The target was a winged helix-turn-helix transcriptional regulator from Sphingomonas, or possibly one domain of it: MILRDAALGIARFDDFRRSLGIAPNILTRRLAALVRDGLLQKRRYSERPPRDEYQLTAAGRDYIPVLQAIAAWGRTHHGEGKLSTLIDSETGRVVDPVVVDRATGRPLSEMALRYERAED

The starting design was a 91-residue minibinder: MSRRERRRREMLAVRAEYVREIEEAVARAEALARERGDEGMEVLAQLYLEAAQALLSRVDPDPPNAESIFELIGEPFGTLIDILIARLRSQ

Modelled complex:
Amino acid sequence: MILRDAALGIARFDDFRRSLGIAPNILTRRLAALVRDGLLQKRRYSERPPRDEYQLTAAGRDYIPVLQAIAAWGRTHHGEGKLSTLIDSETGRVVDPVVVDRATGRPLSEMALRYERAED
Amino acid sequence: MSRRERRRREMLAVRAEYVREIEEAVARAEALARERGDEGMEVLAQLYLEAAQALLSRVDPDPPNAESIFELIGEPFGTLIDILIARLRSQ
């Protein structure tokens, strides 16, 4: 889970490798694919010696709320015990995310919705 | 073998890597569920595997972004399986 780890502040190859427990050649290839496809970007953080880290792009950061909504569902319906939590760093409060309609702020679960297929 | 055929074969192997990682995580959750006698969690872990396999099998391996799409599909299932394992460890 590269993107989840990046959202938690993991940025360097060796930290990803230790966290994920995957072979270095696999991690190298996956990071390169995520950079090529615009979900991660390399950032130089040291010039002497030259050192880079991987950071979420805006597109990569936009994926994280999707993961957090799925995680919240999993915690609510199947979670017990010592679970990771989402914390607002400004207030220290536990956050329980929900999917809302952007225009109204209403939770989707409270709306009467229908799906319409695109015209062919 | 053409360049396109070689690349397609490589991406199918990459897809298999993702499937194998999910299989290994599910196997750990299933083993813990059996230890706890938690048949419901064992079934749920298997359903997560089946759903992940179904979604990954639908990804076209030919486009350049296929590998990133495998990662985007795999991450939700890794997250859900981690939640099951944490629950099972708490007994």
């Amino acid at each position: 889970m590269i993107l989840r780890d990046a959202a938690l502040g993991i940025a360097r190859f060796d930290d990803f490798r230790r966290s994920l427990g995957i072979a270095p050649n696999i991690l190298t290839r996956r990071l390169a694919a995520l950079v090529r496809d615009g979900l991660l970007q390399k950032r130089r953080y040291s010039e002497r010696p030259p050192r880079d880290e991987y950071q979420l792009t805006a597109a990569g950061r936009d994926y994280i709320p999707v993961l957090q909504a799925i995680a919240a569902w999993g915690r609510t319906h199947h979670g017990e015990g010592k679970l990771s939590t989402l914390i607002d760093s400004e207030t220290g409060r536990v956050v329980d995310p929900v999917v809302v309609d952007r225009a109204t702020g209403r939770p989707l679960s409270e709306m009467a919705l229908r799906y319409e297929r695109a015209e062919d | 073998m053409s360049r396109r055929e070689r690349r397609r074969r490589e991406m199918l192997a990459v897809r298999a890597e993702y499937v194998r990682e999910i299989e290994e995580a599910v196997a750990r959750a299933e083993a813990l569920a059996r230890e706890r006698g938690d048949e419901g969690m064992e079934v749920l872990a298997q359903l997560y595997l089946e759903a992940a396999q179904a979604l990954l099998s639908r990804v076209d391996p030919d486009p350049p972004n296929a590998e990133s799409i495998f990662e985007l599909i795999g991450e939700p299932f890794g997250t859900l399986i981690d939640i099951l394992i944490a629950r099972l460890r708490s007994q």

The site was mostly helical. The binder's first helix faced the target's Arg29 and Arg30, and its second touched His78. Its third ran past the target's N-terminus and across a largely nonpolar surface that included Leu34, Leu39, Tyr63, Leu67, Ile70 and Ala71. Every structure and binding change here was predicted by computation, not observed. Edited residues always belong to the binder, and their contact partners to the target.

The first mutant changed glutamate 17 to alanine, glutamate 21 to valine, and both glutamate 75 and glycine 78 to alanine. Scoring suggested much poorer binding, with no reliable pose. Glu17 and Glu21 had formed salt bridges in the target's arginine patch, and Glu75 had hydrogen-bonded to its N-terminal backbone. Nonpolar side chains can do neither, which probably explained the loss.

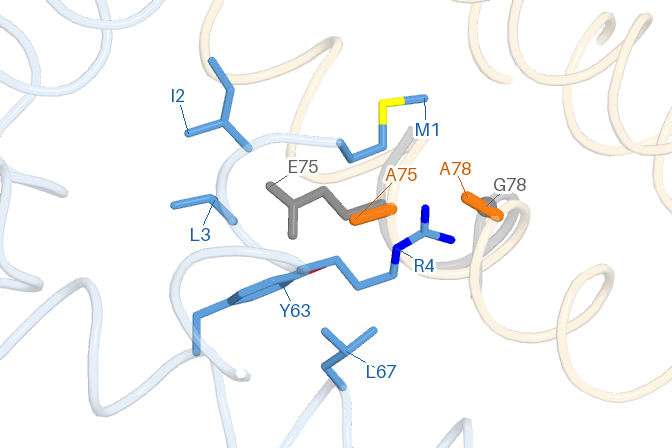
Glutamate 75 and glycine 78 to alanine near target Met1 to Arg4, with old side chains gray, new ones orange and target residues blue. Dashes in these pictures mark polar contacts in a single prediction; the text counts only contacts that most of the models share.

Consider valine 14 to isoleucine with aspartate 82 to glutamate, which was predicted to improve binding. Ile14 lay against the target's Arg29, as valine had. Glu82 kept the salt bridge to Arg4 and also reached Met1, so extra length may have helped. Both edits entered the running best.

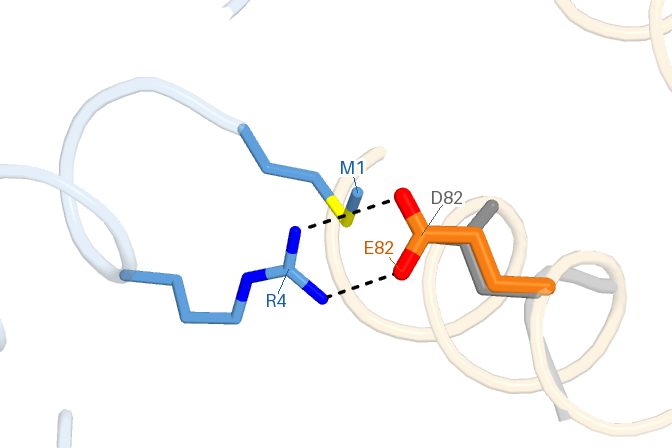
Aspartate 82 to glutamate beside target Met1 and Arg4.

Relative to the running best, asparagine 65 to aspartate with glutamate 71 to glutamine seemed to disfavor the modelled complex, and its pose was uncertain. Asn65 had grazed the target's Asp37, which might repel a new acid. Glu71 had hydrogen-bonded to the backbone of Ile2, where a neutral amide might hold less well.

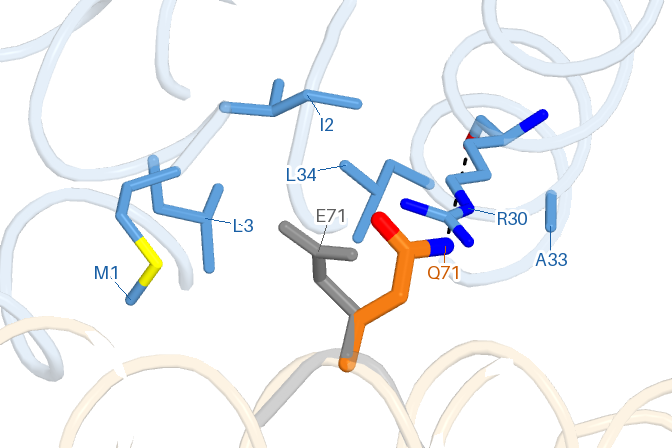
Glutamate 71 to glutamine near target Ile2 and Leu34.

In silico, the mutant with proline 64 to glutamate, serine 68 to leucine, glutamate 71 to arginine and threonine 79 to glutamate fell far below the running best in affinity. No trustworthy pose emerged. Leucine could not reproduce Ser68's hydrogen bonds to the target's Ala33 and Asp37, and the other edits put new charges at contact positions, so several causes were plausible.

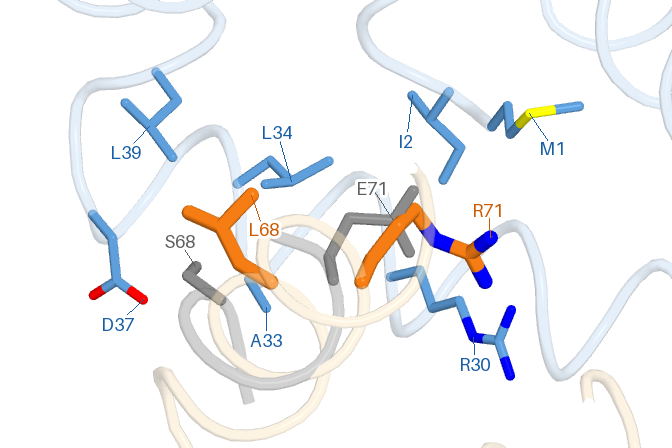
Glutamate 71 to arginine and serine 68 to leucine, laid onto the earlier design's pose, near target Ile2, Ala33 and Asp37.

Scoring glutamate 17 to lysine, tyrosine 18 to phenylalanine, leucine 44 to alanine and glutamate 67 to tyrosine suggested far poorer binding, without a dependable pose. Both glutamates had paired with the target's Arg29, and Tyr18 had hydrogen-bonded to Arg30. Removing those groups and adding a positive charge likely suited the arginines badly.

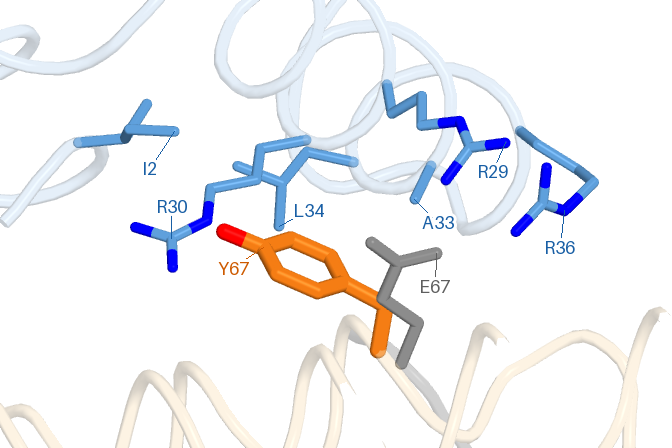
Glutamate 67 to tyrosine near target Arg29 and Ala33.

Consider leucine 44 to valine with threonine 79 to isoleucine, which tended to improve predicted binding. Val44 stayed on the target's His78. Thr79 had rested only on Ala71, whereas isoleucine also reached Met1 and Leu67, a plausible gain on a nonpolar patch. The binder's Met41 and Tyr48 also came to touch His78 and Trp73, respectively. This became the running best.

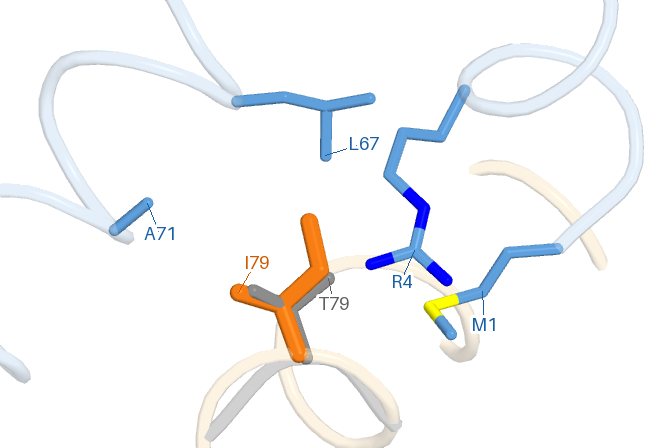
Threonine 79 to isoleucine among target Met1, Leu67 and Ala71.

Valine 44 to isoleucine, tyrosine 48 to phenylalanine, isoleucine 79 to threonine and leucine 84 to valine seemed to disfavor the modelled complex strongly. Thr79 retreated to the target's Ala71 alone. Ile44 still touched His78, but Phe48 lacked tyrosine's hydrogen bond to it and Val84 fell out of contact. These losses may have added up.

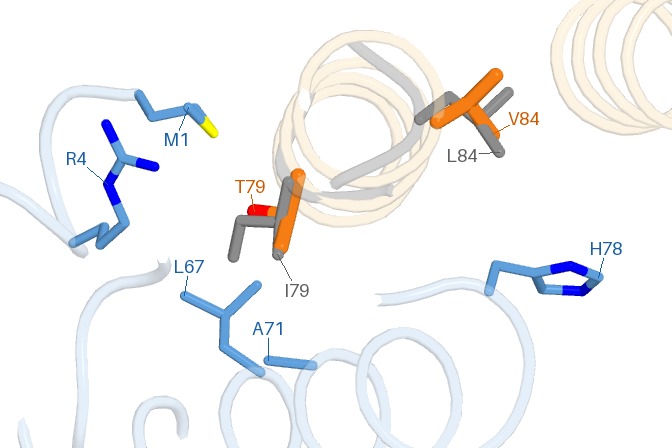
Isoleucine 79 to threonine and leucine 84 to valine, with target Met1, Leu67, Ala71 and His78.

In silico, the affinity of the mutant with serine 57 and proline 76 both changed to glycine was on par with the running best. Position 57 had no lasting contact. Gly76 only brushed the target's Leu67 and Ile70, where proline had nestled, but the binder's Glu75 gained contact with Ile2 and Leu67, perhaps compensating. Neither edit was kept.

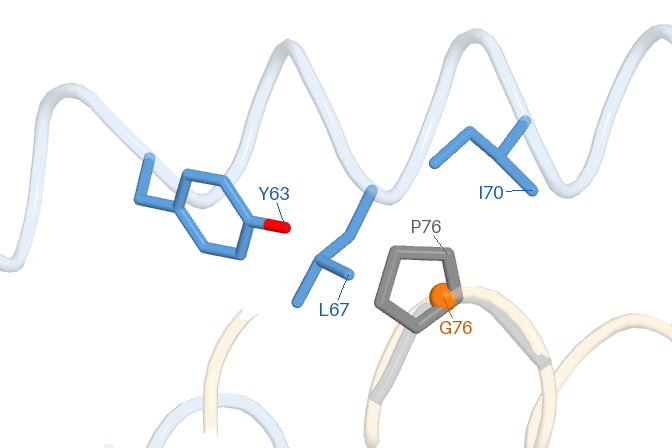
Proline 76 to glycine beside target Leu67 and Ile70.

Scoring glutamate 21 to glutamine, valine 44 to threonine, glutamate 75 to isoleucine and arginine 87 to aspartate suggested much weaker binding, and the binder could not be placed reliably. Glu21 had paired with the target's Arg30, and Arg87 with its Glu80, which would be expected to repel aspartate. Isoleucine also lacked Glu75's means of bonding to the N-terminal backbone.

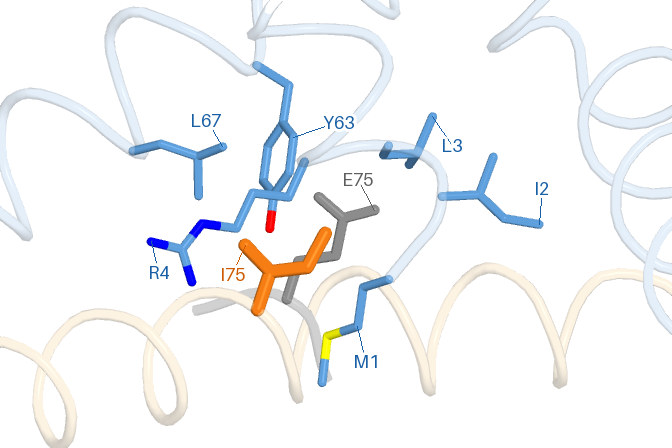
Glutamate 75 to isoleucine near target Met1 to Arg4.

Consider tyrosine 18 to histidine, glutamate 67 to isoleucine, glutamate 71 to valine and leucine 72 to methionine, which were predicted to worsen binding. His18 and Met72 preserved the earlier contacts. Ile67 and Val71 still lay against the target but gave up the Arg29 salt bridge and the Ile2 hydrogen bond, so nonpolar contact apparently could not replace those polar links.

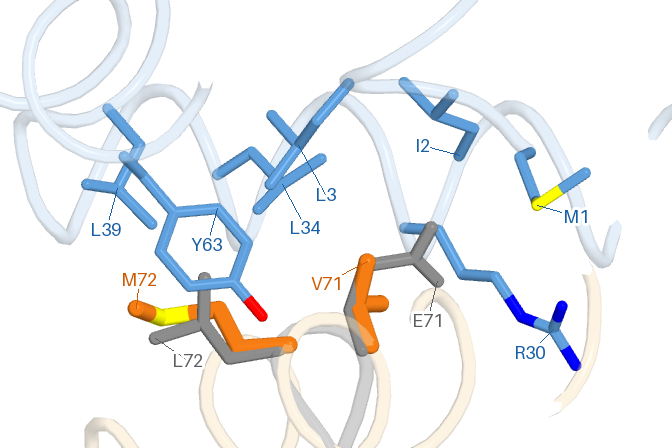
Glutamate 71 to valine and leucine 72 to methionine near target Ile2, Leu34, Leu39 and Tyr63.

Relative to the running best, tyrosine 18 to phenylalanine with glutamate 75 to aspartate seemed to disfavor the predicted complex. Phe18 stayed on the target's Arg30 without the hydrogen bond. Asp75 touched only Met1, losing the backbone bonds to Ile2, Leu3 and Arg4. Its charge was unchanged, which suggested that reach mattered there.

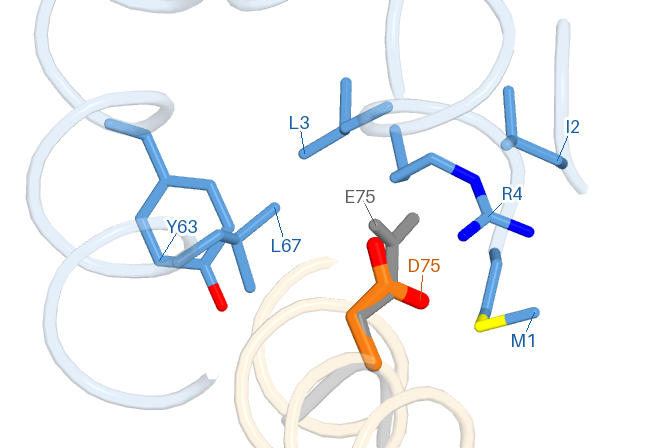
Glutamate 75 to aspartate near target Met1 to Arg4.

In silico, the mutant with glutamate 17 to aspartate, glutamate 71 to valine, leucine 72 to glutamine and leucine 80 to phenylalanine declined sharply in affinity. The shorter Asp17 lost the salt bridges to the target's Arg29 and Arg30, and Val71 lost the Ile2 bond. Gln72 gained a hydrogen bond to Asp37 and Phe80 kept leucine's partners, but the binder's second helix lost contacts with Trp73 and His78.

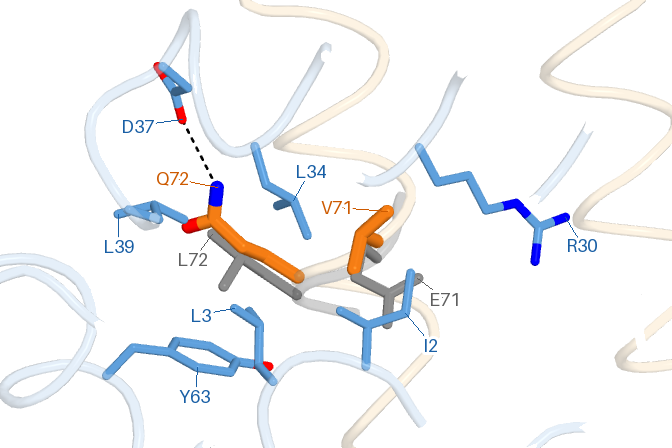
Leucine 72 to glutamine and glutamate 71 to valine near target Leu34, Asp37 and Tyr63.

Scoring glutamate 82 to proline with arginine 87 to histidine suggested poorer binding. Pro82 let go of the target's Met1 and Arg4, and proline can also distort a helix. His87 hydrogen-bonded to the backbone of His78 and Glu80 but lacked arginine's salt bridge. Each edit thus cost a charge pair.

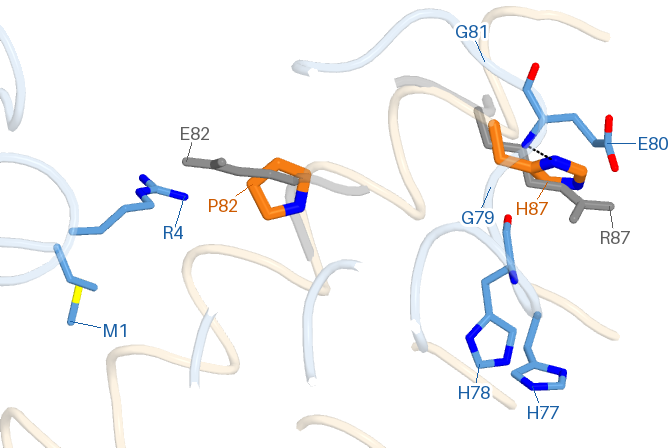
Arginine 87 to histidine and glutamate 82 to proline, with target Arg4, His78 and Glu80.

Consider isoleucine 14 to methionine, glycine 78 to leucine, isoleucine 79 to tryptophan and isoleucine 83 to tyrosine, which greatly worsened predicted binding. Met14 stayed on the target's Arg29, Leu78 met Met1, Trp79 added Arg4, and Tyr83 traded His78 for contacts that included hydrogen bonds to Arg75 and Ser84. The contacts did not explain so large a drop, though crowding was possible.

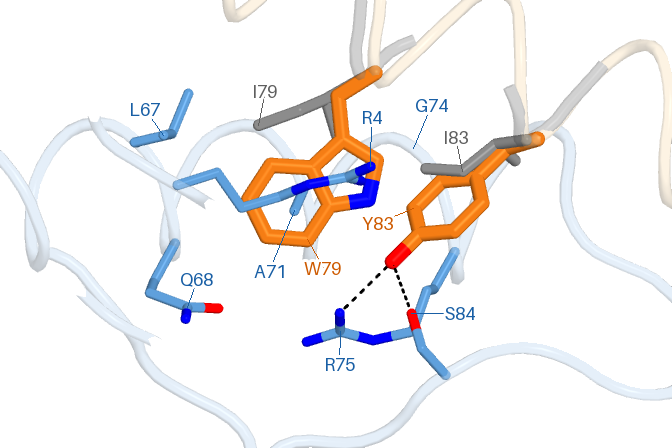
Isoleucine 83 to tyrosine and isoleucine 79 to tryptophan near target Arg4, Ala71, Arg75 and Ser84.

Methionine 41 to histidine, glutamate 71 to arginine, proline 76 to glycine and isoleucine 83 to valine seemed to disfavor the modelled complex heavily. Arg71 exchanged the bond to the target's Ile2 for a salt bridge with Asp37. His41 and Gly76 made only faint contact, and Val83 lost Ala71 and His78. The binder's Tyr18 also lost its Arg30 hydrogen bond, hinting at a wider shift.

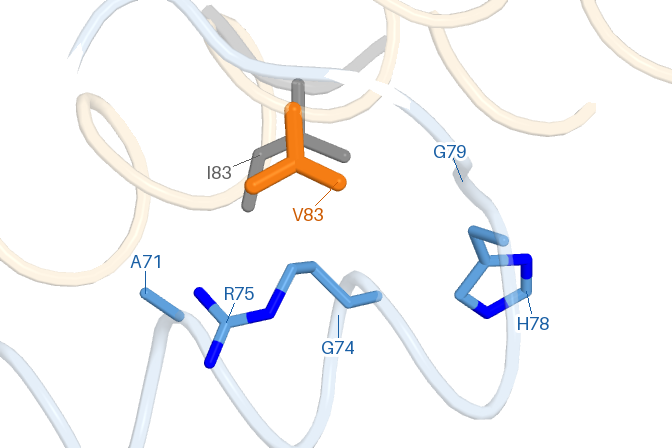
Isoleucine 83 to valine near target Ala71, Gly74 and Arg75.

In silico, the mutant with serine 68 to threonine and isoleucine 83 to histidine declined in affinity. Thr68 kept serine's hydrogen bonds and added the target's Leu34 and Leu39, while His83 bonded to the backbone of Arg75. However, the binder's Met41, Val44 and Tyr48 lost contacts with His78 or Trp73, which may have outweighed those gains.

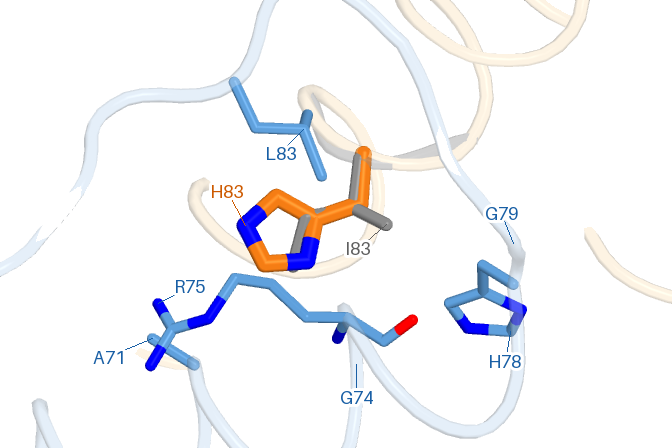
Isoleucine 83 to histidine near target Ala71, Arg75 and His78.

Scoring leucine 72 and glutamate 75 both changed to tryptophan suggested far poorer binding, with no credible pose. Leu72 had fitted against the target's Leu39 and Tyr63, and Glu75 against its N-terminus. The large rings probably lacked room, and tryptophan could not stand in for a carboxylate.

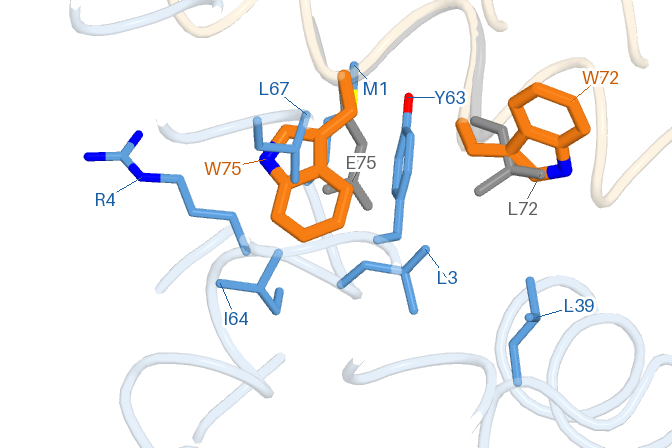
Glutamate 75 and leucine 72 to tryptophan near target Leu3, Leu39 and Tyr63.

Consider arginine 9 to alanine, glycine 40 to glutamate, glutamine 53 to arginine and proline 76 to glycine, which were predicted to improve binding. Positions 9, 40 and 53 made no persistent target contact. Gly76 again loosened from the target's Leu67 and Ile70 while the binder's Glu75 gained Ile2 and Leu67. A similar rearrangement had accompanied no gain earlier, so the contacts left this one unexplained. All four edits joined the running best.

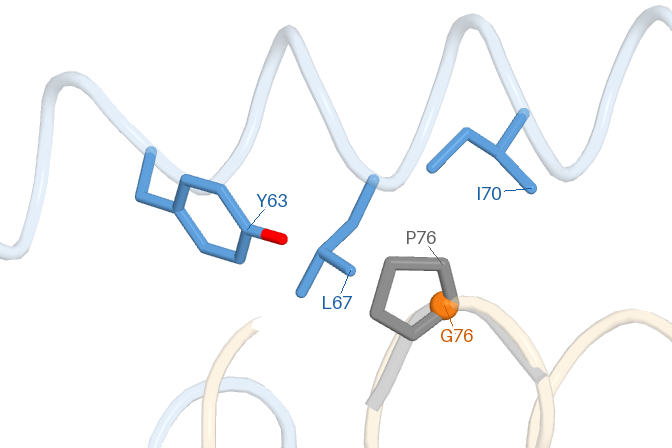
Proline 76 to glycine with target Tyr63, Leu67 and Ile70.

Relative to the running best, glutamate 17 to isoleucine with isoleucine 79 to leucine seemed to disfavor the predicted complex. Ile17 kept the target's Ile26 but lost the salt bridges to Arg29 and Arg30. Leu79 slipped off Ala71. Either loss could have been responsible.

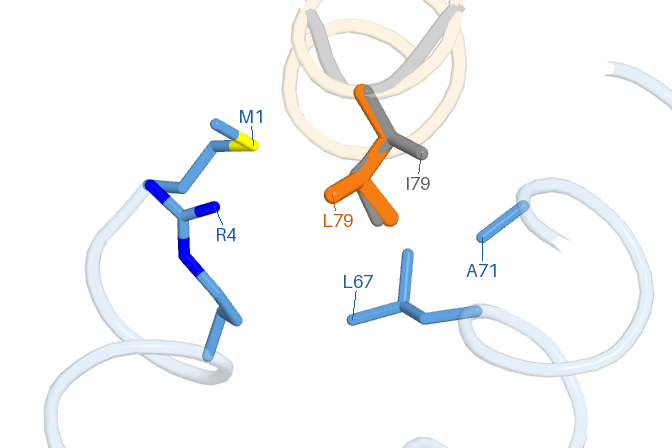
Isoleucine 79 to leucine among target Met1, Arg4, Leu67 and Ala71.

The best design overall carried Ala9, Ile14, Glu40, Val44, Arg53, Gly76, Ile79 and Glu82. It was predicted to bind far better than the start, with a confidently modelled interface: MSRRERRRAEMLAIRAEYVREIEEAVARAEALARERGDEEMEVVAQLYLEAARALLSRVDPDPPNAESIFELIGEGFGILIEILIARLRSQ

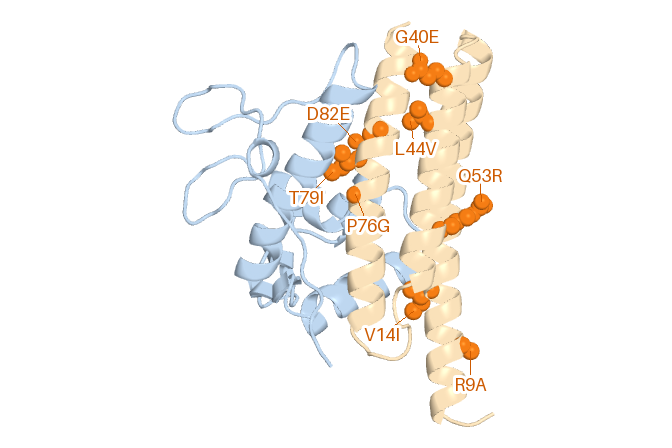
The final complex, with the target pale blue, the binder pale orange and side chains that differ from the start as orange spheres.

What did this target want? Since edits always came in groups, the lessons for single positions were inferences. The predictions favored binder glutamates at 17, 21 and 67, with Tyr18, facing the target's Arg29 and Arg30. They favored glutamates at 71 and 75 to accept hydrogen bonds from its N-terminal backbone, and another at 82 for Arg4. The binder's Ser68 suited the target's Ala33 and Asp37, and its Arg87 suited the target's Glu80.

Between those polar anchors, the predictions favored medium-sized nonpolar side chains: leucine at binder positions 72 and 80, and isoleucine at 79 and 83. The binder's Met41, Val44 and Tyr48 completed the interface around the target's Trp73 and His78. The predictions argued against shortening, neutralizing or reversing the anchoring charges, against bulky rings on the third helix's contact face, and against new contacts gained at the second helix's expense.